# Fitting a nanobody to glucosamine 6-phosphate N-acetyltransferase

This site on glucosamine 6-phosphate N-acetyltransferase from leotiomyceta mixes greasy side chains (L42, W44), acids (D41, E47), a base (R142) and exposed backbone. A binder has to cover the greasy patch while finding partners for any polar groups it buries.

Target: MTDRKSKYLFESSLIPDSISAKVRPLQRSDYARGFLTCLSDLTWIGEVDQKSFEERFDWLATVGRGWNYCIVIDDGDKIVATATMIVDRKFIQNLTTVAHVEDVSVLATHQRKGLGLLLLKALEGTAKNLGVKKLILDCGDRNVGFYERCGYTESGHHMSLDCKD

Starting nanobody: EVQLVESGGGLVQAGESLRLSCAASGSTDDIYIMGWYRQPPGKQREGVAAIPDDGKIYYAESVKGRFAISKANAKNTVYLQMNSLRPEDTAVYYCKVITDGGGYWGQGTQVTVSS

Modelled complex:
Amino acid sequence: MTDRKSKYLFESSLIPDSISAKVRPLQRSDYARGFLTCLSDLTWIGEVDQKSFEERFDWLATVGRGWNYCIVIDDGDKIVATATMIVDRKFIQNLTTVAHVEDVSVLATHQRKGLGLLLLKALEGTAKNLGVKKLILDCGDRNVGFYERCGYTESGHHMSLDCKD
Amino acid sequence: EVQLVESGGGLVQAGESLRLSCAASGSTDDIYIMGWYRQPPGKQREGVAAIPDDGKIYYAESVKGRFAISKANAKNTVYLQMNSLRPEDTAVYYCKVITDGGGYWGQGTQVTVSS
Repeated sequence: MTDRKSKYLFESSLIPDSISAKVRPLQRSDYARGFLTCLSDLTWIGEVDQKSFEERFDWLATVGRGWNYCIVIDDGDKIVATATMIVDRKFIQNLTTVAHVEDVSVLATHQRKGLGLLLLKALEGTAKNLGVKKLILDCGDRNVGFYERCGYTESGHHMSLDCKD
Repeated sequence: EVQLVESGGGLVQAGESLRLSCAASGSTDDIYIMGWYRQPPGKQREGVAAIPDDGKIYYAESVKGRFAISKANAKNTVYLQMNSLRPEDTAVYYCKVITDGGGYWGQGTQVTVSS
């Protein structure tokens, strides 16, 4: 399903059937379905036209294959929620695999409908199917309660350094 | 729930300037990014500039050096100074704020730049 002719970023069968009635991988055509508008409720998006979106998608589907797992919820009209998981295959701890949850966004108009939890359960199931042993993320203080309700436990510190352009 | 009111749009000649403003009201204490998007004719909305509470100001490459974003925190107001306007800057400009509860959009204000 994730071969050169697939419309999906990755094989949709990796998402468990039991929780995936509305959840699917990102598609190359999702520029037209409001994917970037959905992400804009999370953070700054900038100037991204269809060509730039498609080029990034194609890179993620080929060179980035096996690392980047972006899922969306489409309500039949538009994308209303999205989340990404980055799979990190390590040498430590007997070649463990850890995944980083990134870019969780639910349109403001669609909040408080359980879509965030649905995304995280879909990523959890997808991670399990990929042999991932742990999911990690960082979040601001105001989101700790949400992720705790999703089964995450607060640990460690988030540290950042801006690399000069 | 945040309400946004934009103003300052209009019709101008290439090379002229406009200043947009956007006042936020309602539940404004948890706003952490304020900014501007635009929708050119026949295109999707695209980011123009954003100013986070504690961070690096962002500009679209097409407007760097010509546009300047600023804010007046005491009034929850964000401004976009648009200098050296070009016909390709013609768009509906939308105020956007991001809160812990997601994003809120203004109604949009038309900016038309004639050659």

All structures and binding effects here are computational predictions, not measurements. Numbering runs sequentially along each chain, without an antibody scheme. Residues are the nanobody's unless marked as the target's. Each variant is built on and compared with the working design, the best so far.

## 1. D30N, I33F, G102A, G103N

In CDR1, D30 grazes target R142 and I33 grazes target T43 and W44. Both CDR3 glycines lie lightly against target D41 and A108. Predicted binding is reduced, and no reliable pose emerges. Three replacements add bulk, so crowding is possible.

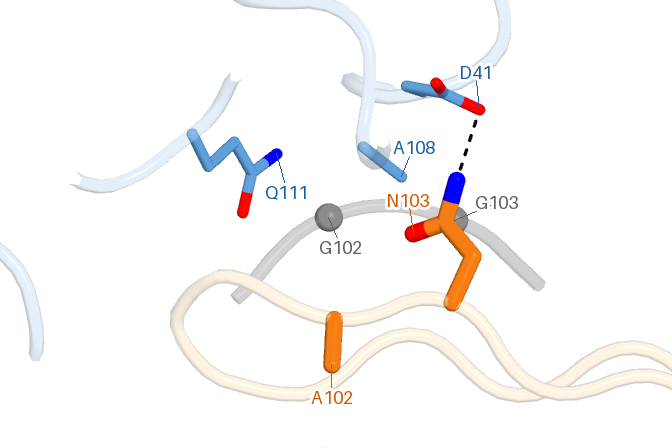
G103N and G102A near target D41, A108 and Q111, with old side chains gray, new ones orange and target residues blue. These views use one predicted model apiece and draw its polar contacts as dashes; the text follows the consensus of the predictions, so the two can differ.

## 2. D29S, D100I, G102N, G103I

D29 has no lasting contact, CDR3's D100 forms a salt bridge with target R142, and the glycines skim the surface. Predicted binding is greatly reduced. The complex is too uncertain to read, but the lost charge pair and the enlarged glycines are both suspects.

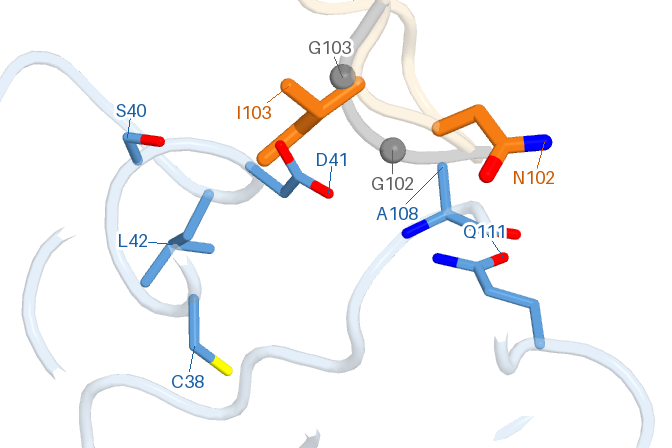
G103I and G102N overlaid on the earlier pose, near target D41, A108 and Q111.

## 3. D29N, Y58S, D100E, G103F

CDR2's Y58 rests against target W44 and D100 pairs with target R142, while D29 and G103 contribute little contact. The result is sharply reduced predicted binding, without a dependable pose. Keeping an acid at 100 is not enough, perhaps because serine covers less tryptophan or phenylalanine cannot fit at 103.

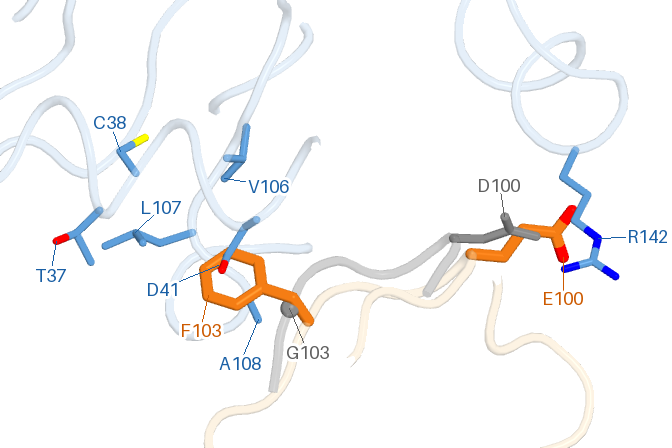
G103F and D100E overlaid on the earlier pose, near target D41, A108 and R142.

## 4. Y32M, A50I, G101S, G103K

Y32 hydrogen-bonds to target L42's backbone, A50 sits against target W44, G101's backbone bonds to target Q111, and G103 brushes target D41 and A108. Predicted binding is much reduced and the placement is uncertain. Methionine lacks a side-chain hydrogen-bond donor, and 50 and 103 may lack room.

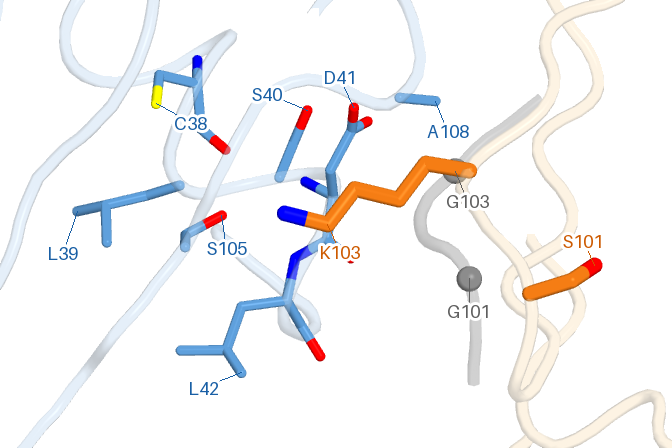
G103K and G101S overlaid on the earlier pose, near target D41, L42 and A108.

## 5. K56F, Y59F, I98Y, G103A

CDR3's I98 nestles against target D41, L42 and T43. Y59 and G103 make only glancing contact, and K56 makes nothing steady. Predicted binding is heavily reduced, with no credible pose. Tyrosine may be too large at 98, although every loss so far also replaces G103.

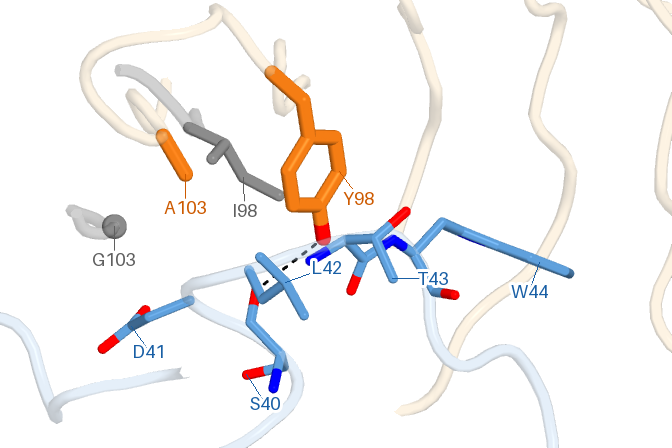
I98Y and G103A with target residues S40 through W44.

## 6. Y32R, Y59F

Y32 bonds to target L42's backbone, and Y59 just reaches target W44. Predicted binding is improved, and both replacements enter the working design. R32 keeps the hydrogen bond, a job suited to arginine's long reach and multiple donors, and F59 keeps the faint touch. These similar contacts do not explain the gain.

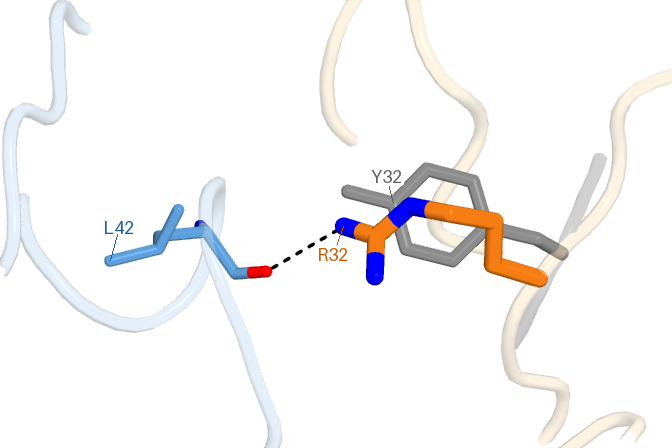
Y32R beside target L42.

## 7. D30N, G101M

In the working design, D30 now forms a salt bridge with target R142, and G101 bonds to target Q111. Predicted binding is essentially unchanged, so neither replacement is kept. N30 loses steady contact, while M101 retains the bond, which needs only backbone. The salt bridge may be dispensable here, unless methionine offsets its loss.

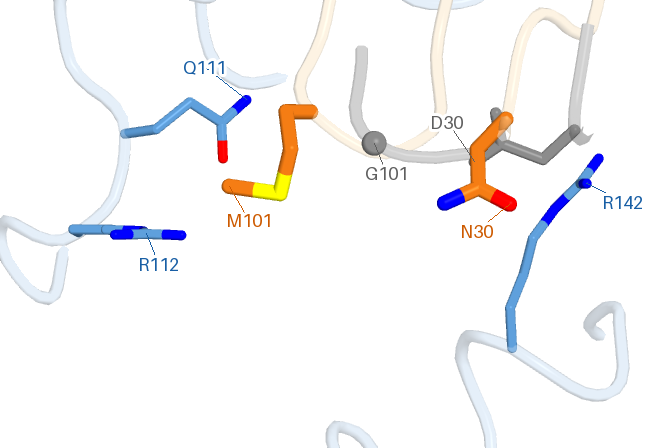
G101M and D30N near target Q111, R112 and R142.

## 8. D30E, Y58D, I98G, G101S

D30 pairs with target R142, Y58 covers target W44, I98 meets target L42 and T43, and G101 bonds to target Q111. Predicted binding is strongly reduced, leaving no trustworthy pose. Stripping nonpolar surface from both 58 and 98 is a plausible cause.

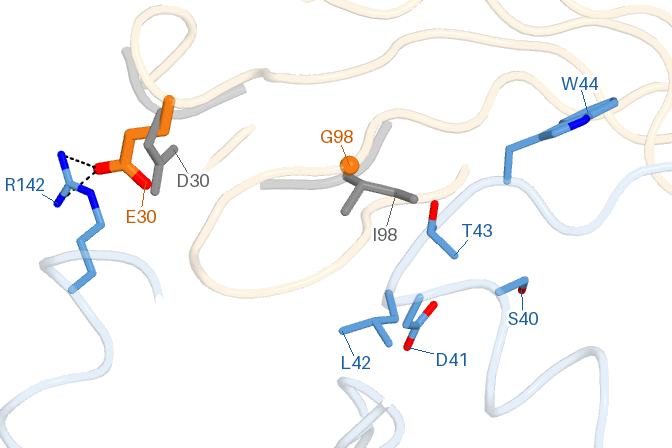
I98G and D30E near target L42, T43 and R142.

## 9. P52D, Y58K, I98V, G101S

CDR2's P52 has no regular partner. Y58 lies on target W44, I98 on target L42 and T43, and G101 bonds to target Q111. Here predicted binding is improved, and all four replacements carry forward.

K58 still lies against the tryptophan, V98 keeps the leucine contact, S101 keeps the backbone bond, and D52 has no stable contact. Lysine's long carbon chain and positive tip suit an aromatic ring, and valine preserves nonpolar surface. That may distinguish this variant from variant 8, though no replacement is isolated.

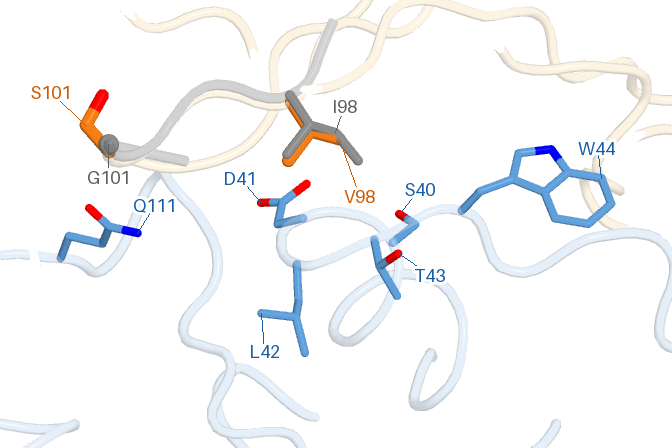
I98V and G101S near target L42, T43 and Q111.

## 10. D30E, K56H, K58F, F59Y

D30 pairs with target R142, and K56 now forms a salt bridge with target D162. K58 rests on target W44, which F59 grazes. Predicted binding is reduced.

E30 hardly reaches the arginine, and H56 meets the aspartate through packing and a hydrogen bond. F58 and Y59 keep their predecessors' contacts. Losing two salt bridges could account for the decline.

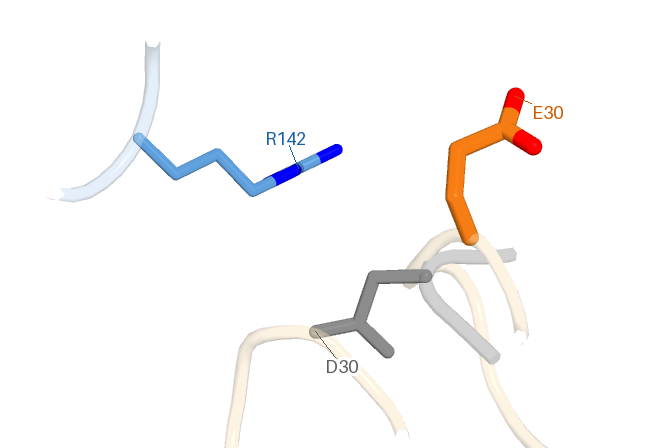
D30E beside target R142.

## 11. D30E, I57L, D100Y, G102S

D30 and D100 both form salt bridges with target R142. I57 has no steady partner, and G102 skims target D41 and Q111. Predicted binding is improved, making this the working design.

This time E30 holds the salt bridge, while Y100 lies against the same arginine. One acid plus an aromatic ring may suit its flat, charged end better than two acids. L57 makes no lasting contact, S102 adds a light touch on target A108, and K96 gains packing against target S40. The credit belongs to the set.

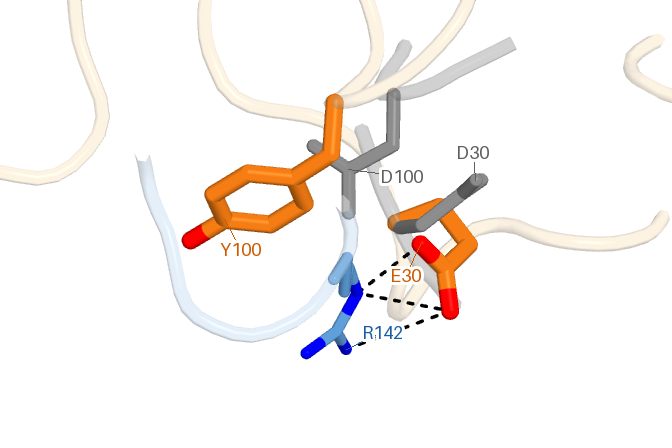
D100Y and D30E around target R142.

## 12. R32Y, A50F, Y100Q, S101L

R32 and S101 hydrogen-bond to target L42 and Q111 respectively, A50 abuts target W44, and Y100 lies against target R142. Predicted binding is greatly reduced, and the pose is unreliable. Tyrosine served at 32 originally, so crowding at 50 or losing the ring at 100 seems likelier.

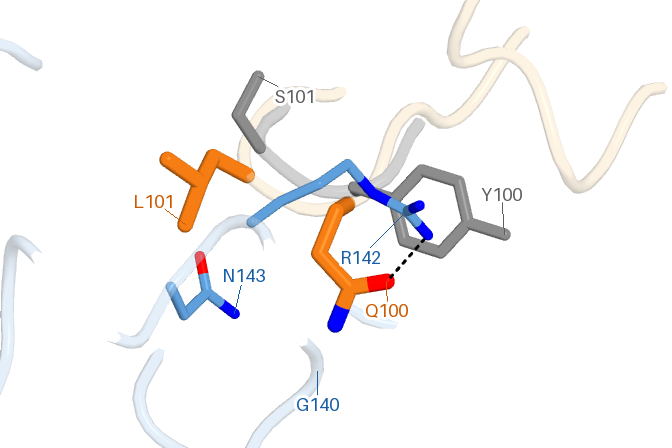
Y100Q and S101L near target G140, R142 and N143.

## 13. E30G, R32S

E30 pairs with target R142, and R32 reaches target L42's backbone. Shortening both leaves predicted binding much reduced, with no convincing placement. Glycine cannot form the salt bridge, and serine is probably too short for the backbone bond.

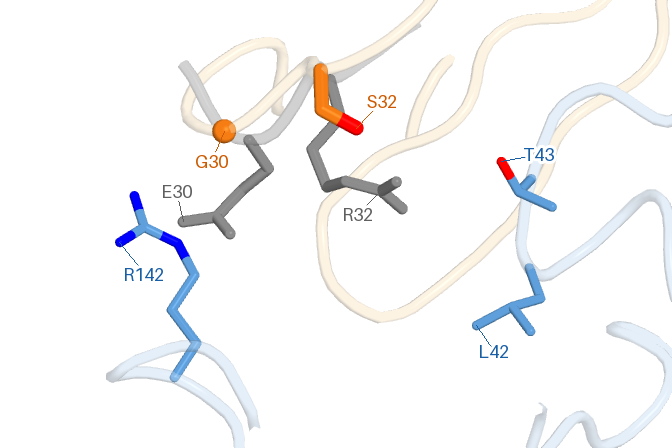
E30G and R32S overlaid on the earlier pose, near target L42, T43 and R142.

## 14. E30T, I33V

E30 pairs with target R142, and I33 now presses against target T43. Predicted binding is sharply reduced, and no clear pose forms. Unlike in variant 7, no acid remains at 100, which may make the charge at 30 more important. Trimming I33 could also contribute.

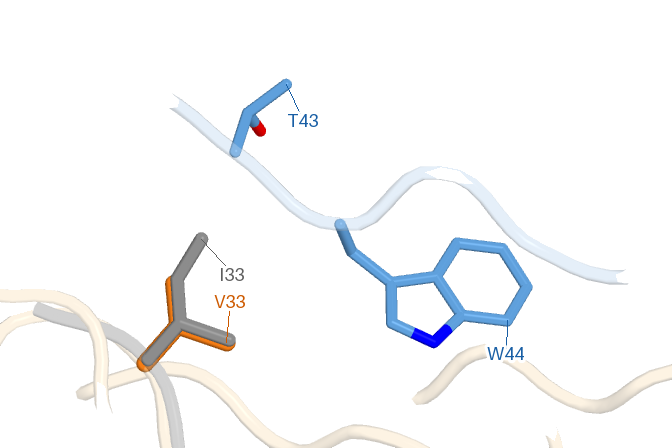
I33V overlaid on the earlier pose, near target T43 and W44.

## 15. V98A, Y100N, S102R, G103P

V98 contacts target L42, Y100 contacts target R142, and S102 and G103 brush target D41 and A108. Predicted binding is heavily reduced, with the pose unresolved. Smaller residues at 98 and 100 probably lose packing, while arginine and proline may crowd or distort the loop.

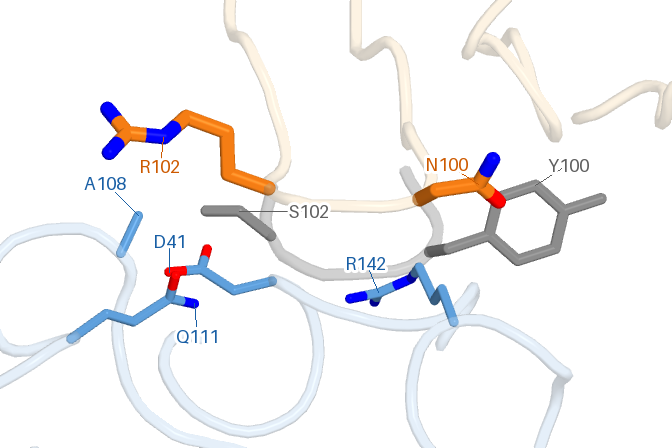
Y100N and S102R near target D41, A108, Q111 and R142.

## What the predictions favor

The best design is variant 11, with a confidently modelled interface and predicted binding greatly improved over the start.

Final nanobody: EVQLVESGGGLVQAGESLRLSCAASGSTDEIRIMGWYRQPPGKQREGVAAIDDDGKLKFAESVKGRFAISKANAKNTVYLQMNSLRPEDTAVYYCKVVTYSSGYWGQGTQVTVSS

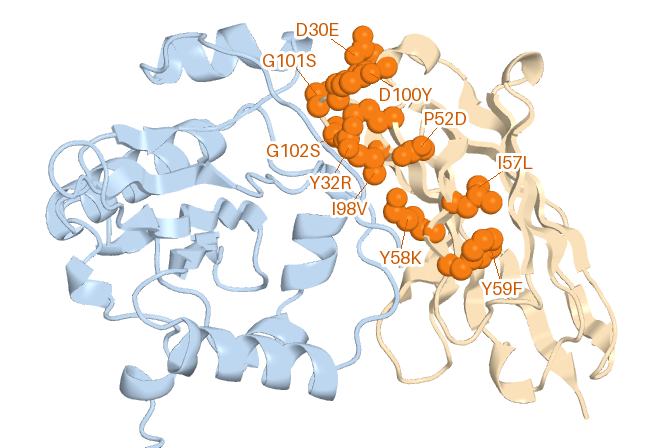
The final complex, with the target pale blue, the nanobody pale orange and changed side chains as orange spheres.

The predictions favor an acid at 30 and an aromatic at 100 for target R142, and a long donor at 32 for target L42's backbone. Medium aliphatics at 33 and 98 cover target T43 and L42, while Y37, a small residue at 50 and a long one at 58 meet target W44. K56 and K96 pair with target D162 and D41, and position 101 reaches target Q111 through its backbone.

Framework Y37, Q44, G47 and S62 hydrogen-bond to target I45, Y31, G46 and E47 respectively, though none is varied here.

Avoid replacing G103, enlarging A50, shrinking 58 or 98 drastically, or leaving target R142 without an acid. Each warning rests on combined replacements, so it describes a trend in the predictions.